# Substitutions in a minibinder against a MaoC-like domain-containing protein

The target, a MaoC-like domain-containing protein: MTSTTSGRPLRSIQVQALNTAANSRGSIHDDEKAREMGYRGGLVPGVTVLAYMARLMRESFGNDWAIDGSFHGLIRRPVYEADMVTIVGQVTGESDRGVSVHLEVHDPEGNVCAVGEATTNAPLVEA

The starting minibinder, 63 residues long: GKATIEMTMRLISPIGLEVSLRFRNEDGASVSVDQLLELLQKFERAAEESEDGYVTKTVTKNN

The site combined a strand of the target, Gly69 to Ile75, with neighbouring helices and loops. The binder's second strand paired with the target strand through backbone hydrogen bonds. Its first helix lay against target Val47, Ala51, Ala54 and Arg58, and the loop carrying binder Pro14 and Ile15 reached target Met37, Tyr39, Leu43 and Arg77.

Every structure and every verdict on binding was computed, not measured. Each candidate was made from, and compared with, the working design, meaning the best one up to that point.

## 1. Positions 23 and 24

Leucine in place of Phe23, with isoleucine in place of Arg24, made the binder far inferior to the starting design in predicted binding. The phenylalanine ring had rested against target Trp65, Ala66, Gly69 and Ser70, whereas leucine packed against target Ala66 and Ile67. Position 24 only grazed the target with either side chain, so losing the ring was the likelier cause. Neither substitution was kept.

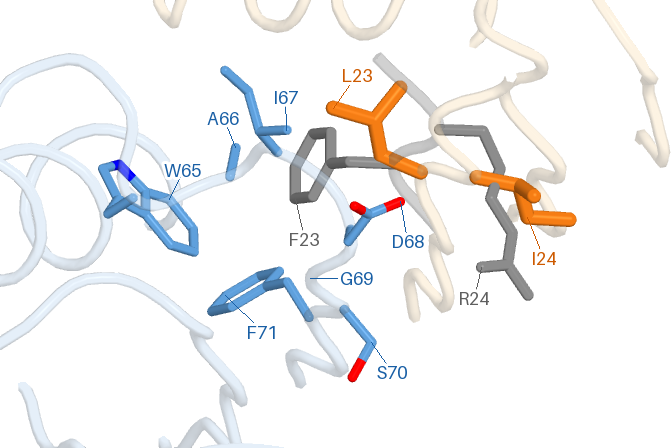
Leucine in place of Phe23 and isoleucine in place of Arg24 beside target Trp65 to Phe71, with old side chains gray, new ones orange and target residues blue. Only one of the repeated predictions is pictured each time, with dashes for its possible hydrogen bonds; the description keeps to bonds found in a majority of the models.

## 2. Position 15

Threonine in place of Ile15 strengthened predicted binding. The smaller, more polar loop residue still met target Tyr39 and Leu43 but no longer packed against target Arg77. These contacts did not explain the gain. Thr15 entered the working design.

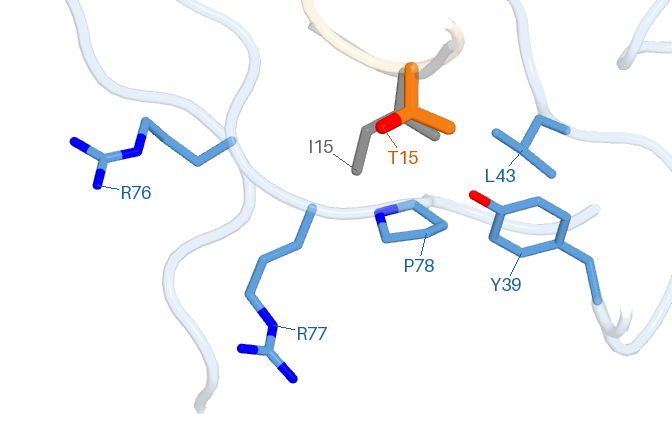
Threonine in place of Ile15, near target Tyr39, Leu43 and Arg77.

## 3. Position 18

Carrying valine in place of Glu18, the binder formed a weaker modelled interaction than the working design did. Glutamate had hydrogen-bonded to target His72 and lain against both it and target Leu74. Valine, shorter and without a polar group, only brushed them, which probably accounted for the loss. Glu18 stayed.

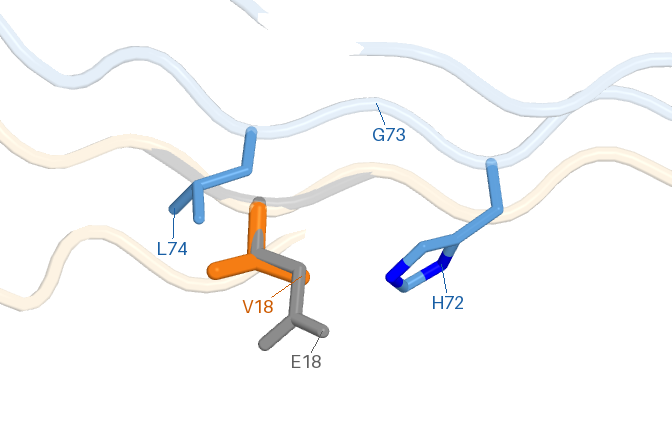
Valine in place of Glu18, opposite target His72, Gly73 and Leu74.

## 4. Positions 19 and 25

For alanine in place of Val19 and serine in place of Asn25, the prediction was a gain of affinity. Alanine kept the backbone hydrogen bonds but gave up contact with target Leu50, which binder Leu40 now reached. Serine held target Ile67 much as asparagine had. A smaller residue at 19 may have let the binder helix settle closer, though neither substitution was tested alone. Both were carried forward.

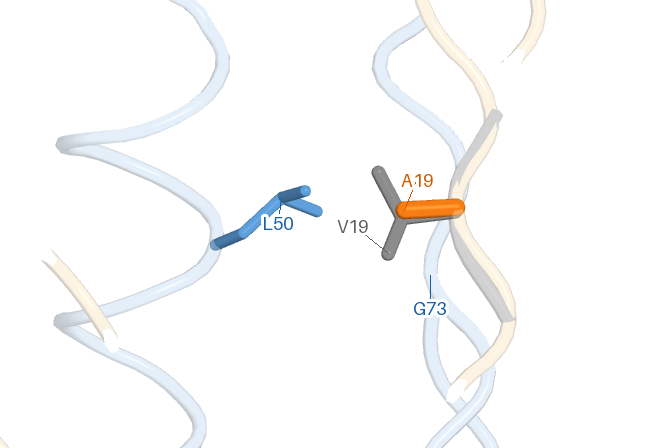
Alanine in place of Val19, with target Leu50 and Gly73.

## 5. Positions 4 and 15

The candidate with isoleucine in place of Thr4 and valine in place of Thr15 behaved in the model as an improved binder. Position 4, in the first strand, had no lasting contact with the target before or after. Valine, shaped like threonine but nonpolar, kept target Tyr39 and Leu43 and added target Arg77 and Pro78. This broader packing plausibly helped, although an indirect effect of Ile4 remained possible. Both joined the working design.

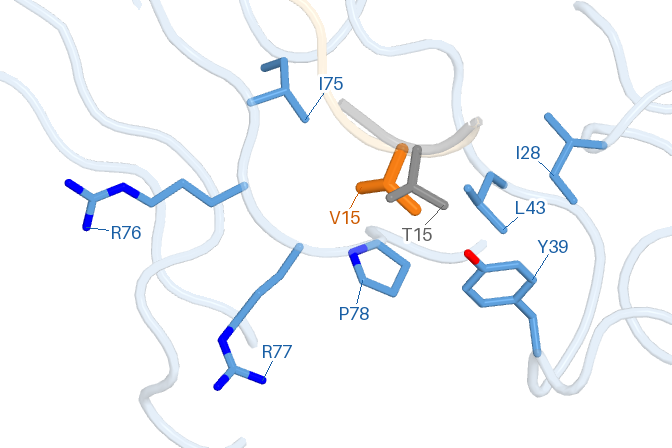
Valine in place of Thr15, among target Tyr39, Leu43, Arg77 and Pro78.

## 6. Positions 20 and 23

Histidine in place of both Ser20 and Phe23 made the binder far inferior in predicted binding. It could not be placed reliably on the target, so its contacts were unknown. Ser20 had made little contact, while Phe23 by now reached target Phe71 as well as its original partners. A smaller, more polar ring may have suited that largely nonpolar pocket poorly. The pair was discarded.

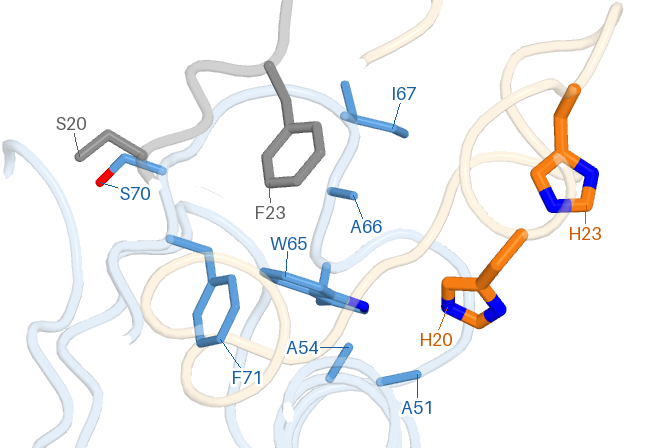
Histidines in place of Ser20 and Phe23, laid onto the working design's pose near target Trp65, Ala66, Ser70 and Phe71.

## 7. Position 16

Methionine in place of Gly16 left predicted binding about as it was. Glycine had scarcely met target Ile75. The long new side chain reached target Arg76, but binder Pro14 lost contact with target Met37, and the two effects may have cancelled. Gly16 remained.

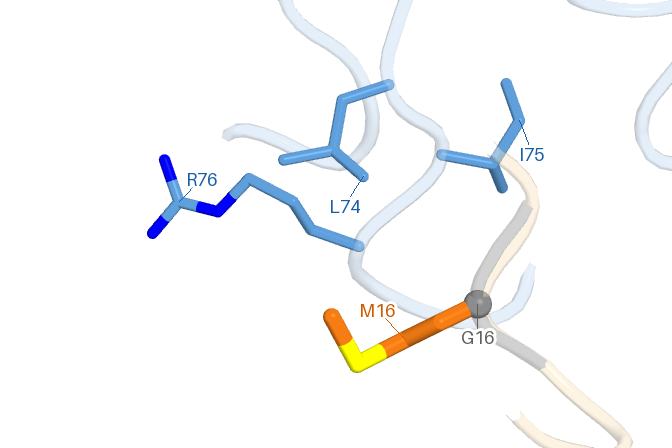
Methionine in place of Gly16, beside target Leu74, Ile75 and Arg76.

## 8. Positions 15 and 33

With alanine in place of Val15 and isoleucine in place of Val33, the modelled interaction roughly matched that of the working design. Alanine retained only target Tyr39, while isoleucine, on the binder helix, added target Arg55 to Ala54 and Arg58. Extra packing at the helix perhaps offset the loss at the loop. Neither was adopted.

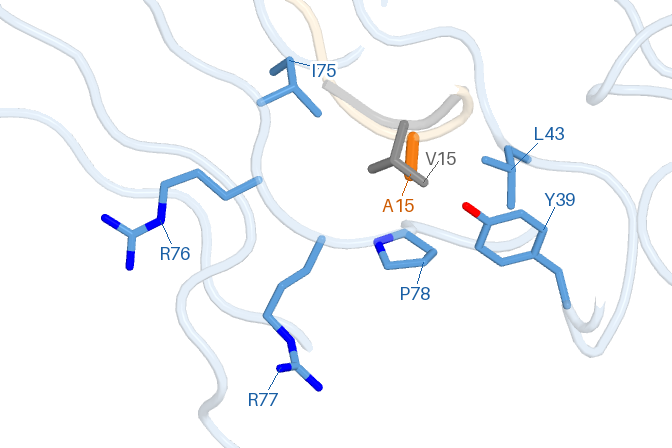
Alanine in place of Val15, with target Tyr39, Leu43, Arg77 and Pro78.

## 9. Position 17

For methionine in place of Leu17, the prediction was essentially no change in affinity. Methionine kept the packing and backbone bond with target Ile75 and traded target Leu50 for Gly46 and Val47. One hydrophobic side chain apparently served as well as the other, and Leu17 was retained.

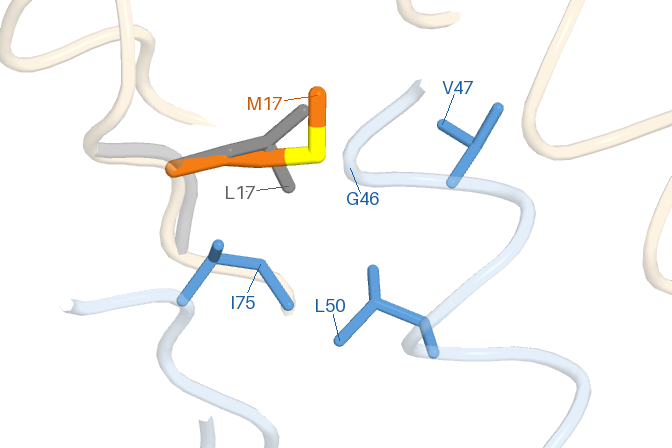
Methionine in place of Leu17, among target Gly46, Val47, Leu50 and Ile75.

## 10. Positions 17 and 33

The candidate with lysine in place of Leu17 and glutamate in place of Val33 was predicted to be a severely compromised binder. Lysine held target Ile75 but lost target Leu50. Glutamate formed salt bridges with target Arg55 and Arg58 while leaving target Ala54. The ion pairs seemingly could not repay the cost of putting charges where nonpolar groups had packed, though each substitution's share was unclear. Both were dropped.

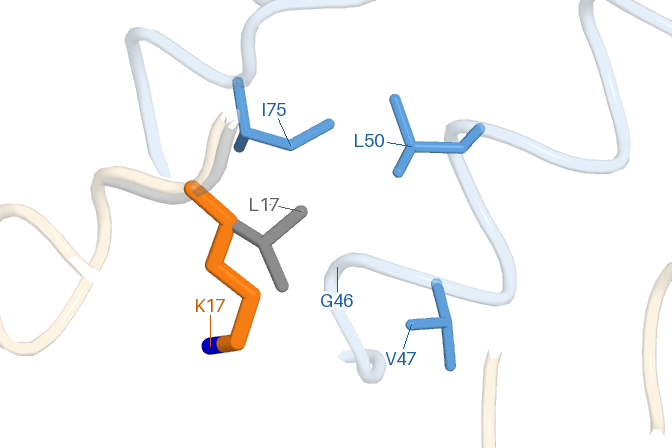
Lysine in place of Leu17, near target Val47, Leu50 and Ile75.

## 11. Positions 15 and 23

Alanine in place of Val15, with lysine in place of Phe23, made the binder far inferior in computed binding. No dependable model of the complex emerged. Since Ala15 had been tolerated in candidate 8, albeit with a different partner, suspicion fell on the charged chain replacing the ring beside target Trp65 and Phe71. The working design stood.

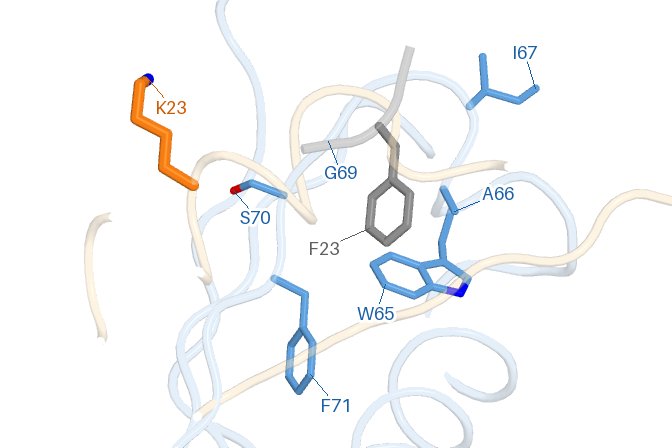
Lysine in place of Phe23, laid onto the working design's pose near target Trp65, Ala66 and Phe71.

## 12. Positions 19 and 40

Valine in place of Ala19 and threonine in place of Leu40 greatly weakened predicted binding. Valine regained target Leu50, but binder Leu17 lost it, and the shorter Thr40 reached only target Val47. Binder Glu18 and Phe23 also shed some packing. Earlier working designs had accommodated Val19, so the removal of leucine from the helix probably contributed, though it was not isolated. Neither was kept.

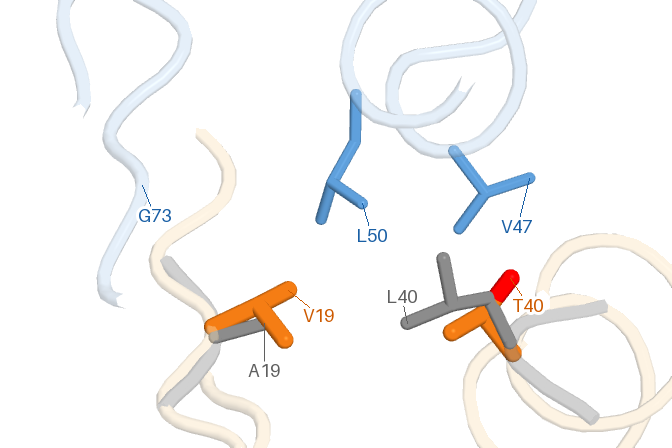
Valine in place of Ala19 and threonine in place of Leu40, with target Val47, Leu50 and Gly73.

## 13. Position 23

Carrying threonine in place of Phe23, the binder formed a far weaker modelled interaction. Threonine hydrogen-bonded to the backbone of target Ala66, Asp68 and Gly69, but the ring's packing vanished. Binder Ser25 also let go of target Ile67, and binder Ser30 of target Asn63. This lone substitution suggested that new polar bonds could not replace an aromatic anchor. Phe23 stayed.

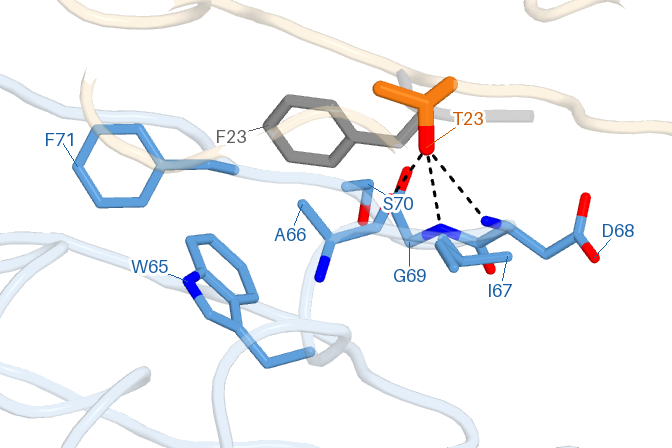
Threonine in place of Phe23, beside target Trp65 to Phe71.

## 14. Positions 17 and 30

For methionine in place of Leu17 and alanine in place of Ser30, the prediction was a loss of affinity. Methionine made the same contacts as in candidate 9, where it had been neutral, which pointed to position 30. Alanine there lay against target Asp64, Ala66 and Ile67 but lacked the hydroxyl that had bonded to the backbone of target Asn63. That bond was apparently worth more than the added packing. The pair was set aside.

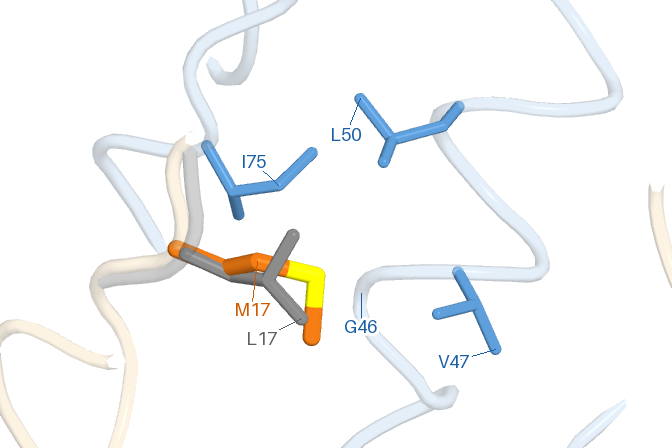
Methionine in place of Leu17, with target Gly46, Val47, Leu50 and Ile75.

## 15. Position 21

The candidate with valine in place of Leu21 was predicted to bind about as well as the working design. Valine preserved the backbone hydrogen bond to target Phe71, although neither it nor binder Phe23 now packed against that residue. Strand pairing seemed to matter more here than side-chain reach. Leu21 remained.

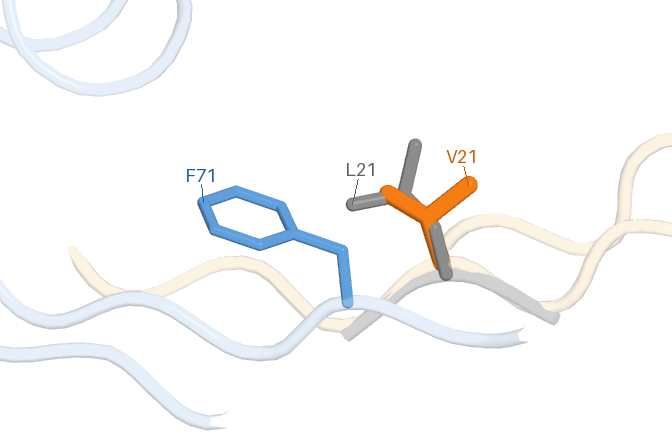
Valine in place of Leu21, opposite target Phe71.

## 16. Position 20

Proline in place of Ser20 made the binder inferior in predicted binding. Serine had only skimmed target Phe71 and His72, and proline packed against the latter, so the contacts offered no explanation. Proline lacks an amide hydrogen and restricts the backbone, and it may have strained the binder's strand. It was not adopted.

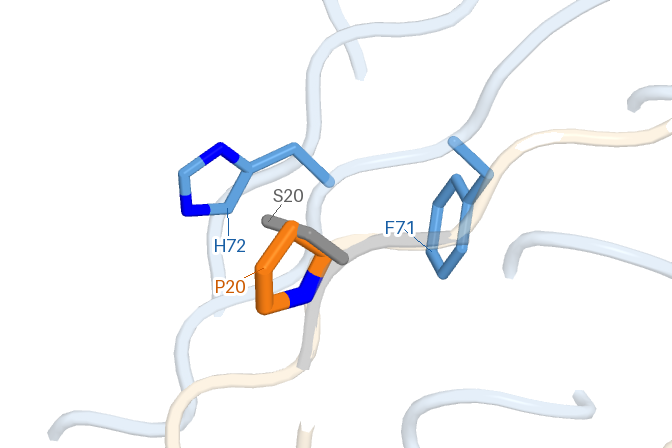
Proline in place of Ser20, beside target Phe71 and His72.

## 17. Position 20

Asparagine in place of Ser20 left predicted binding essentially unchanged. Like proline, it packed against target His72. That contact thus appeared to add little, supporting a backbone explanation for the proline result. Ser20 was retained.

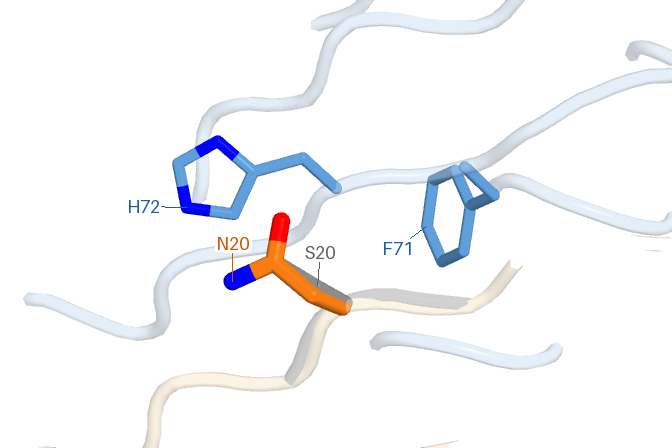
Asparagine in place of Ser20, beside target Phe71 and His72.

## 18. Positions 17 and 24

With glutamate in place of Leu17 and methionine in place of Arg24, the modelled interaction was far weaker. Glutamate met target Gly46 and hydrogen-bonded to the backbone of target Val47, but lost leucine's packing against target Leu50 and Ile75. Position 24 stayed peripheral, although binder Ser25 shifted its backbone bond from target Ile67 to Asp68. As in candidate 10, a charge in a hydrophobic patch was a likely cause. Both were discarded.

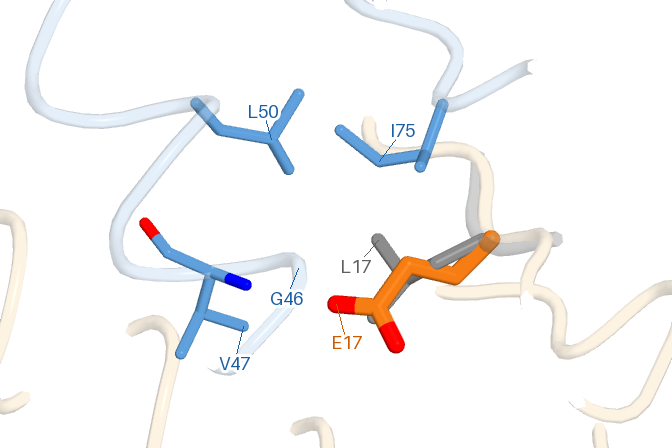
Glutamate in place of Leu17, among target Gly46, Val47, Leu50 and Ile75.

## 19. Positions 9 and 42

For leucine in place of Met9 and glutamate in place of Lys42, the prediction was a gain of affinity. Position 9 only grazed target Val47 in either form, position 42 on the helix had no consistent target contact, and binder Leu21 lost its packing against target Phe71. The contacts left the gain unexplained, though the binder's own packing or charge may have mattered. Both were kept.

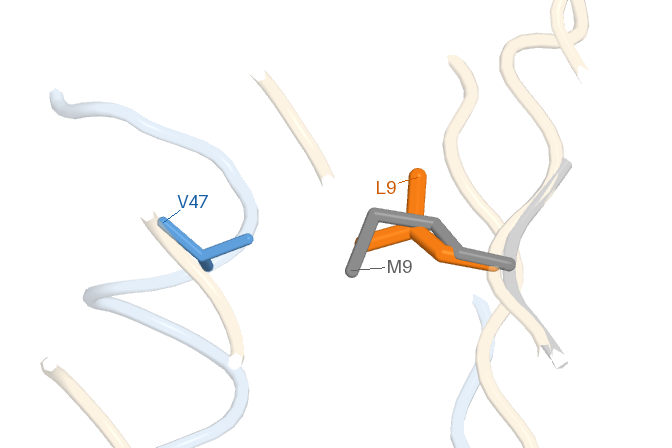
Leucine in place of Met9, near target Val47.

## The resulting design and the target's preferences

Candidate 19 was the best design overall: GKAIIEMTLRLISPVGLEASLRFRSEDGASVSVDQLLELLQEFERAAEESEDGYVTKTVTKNN

It carried Ile4, Leu9, Val15, Ala19, Ser25 and Glu42. Its interface was modelled with confidence, and its predicted binding was far better than that of the starting design.

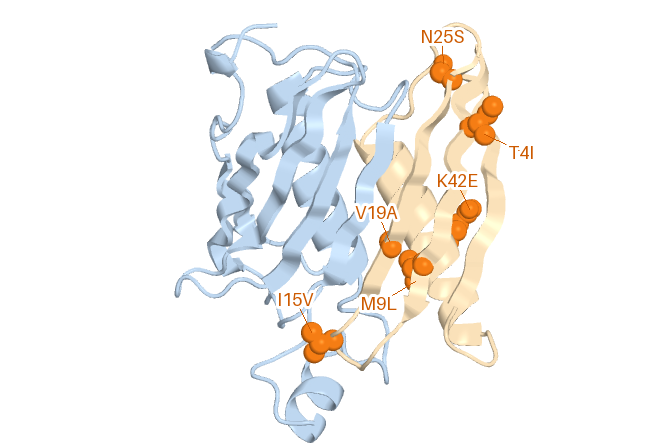
The final complex, with the target pale blue, the binder pale orange and side chains that differ from the start as orange spheres.

The predictions favored a binder strand paired with target Gly69 to Ile75 and anchored by nonpolar side chains. They favored phenylalanine at binder position 23, against target Trp65 and Ala66, and leucine or methionine at 17, against target Ile75. Valine suited loop position 15, while binder Val33, Leu37 and Leu40 covered the target's helical surface, with a small alanine at 19 alongside Leu40. The useful polar side chains appeared to be binder Glu18, bonded to target His72, and binder Ser30, bonded to the backbone of target Asn63.

Methionine at binder position 16, asparagine at 20 and valine at 21 were tolerated without predicted benefit. The predictions disfavored designs that replaced Phe23, put a charge at 17 or proline at 20, removed the polar groups at 18 or 30, or combined Thr40 with Val19. New hydrogen bonds and salt bridges did not rescue candidates that had lost a hydrophobic anchor.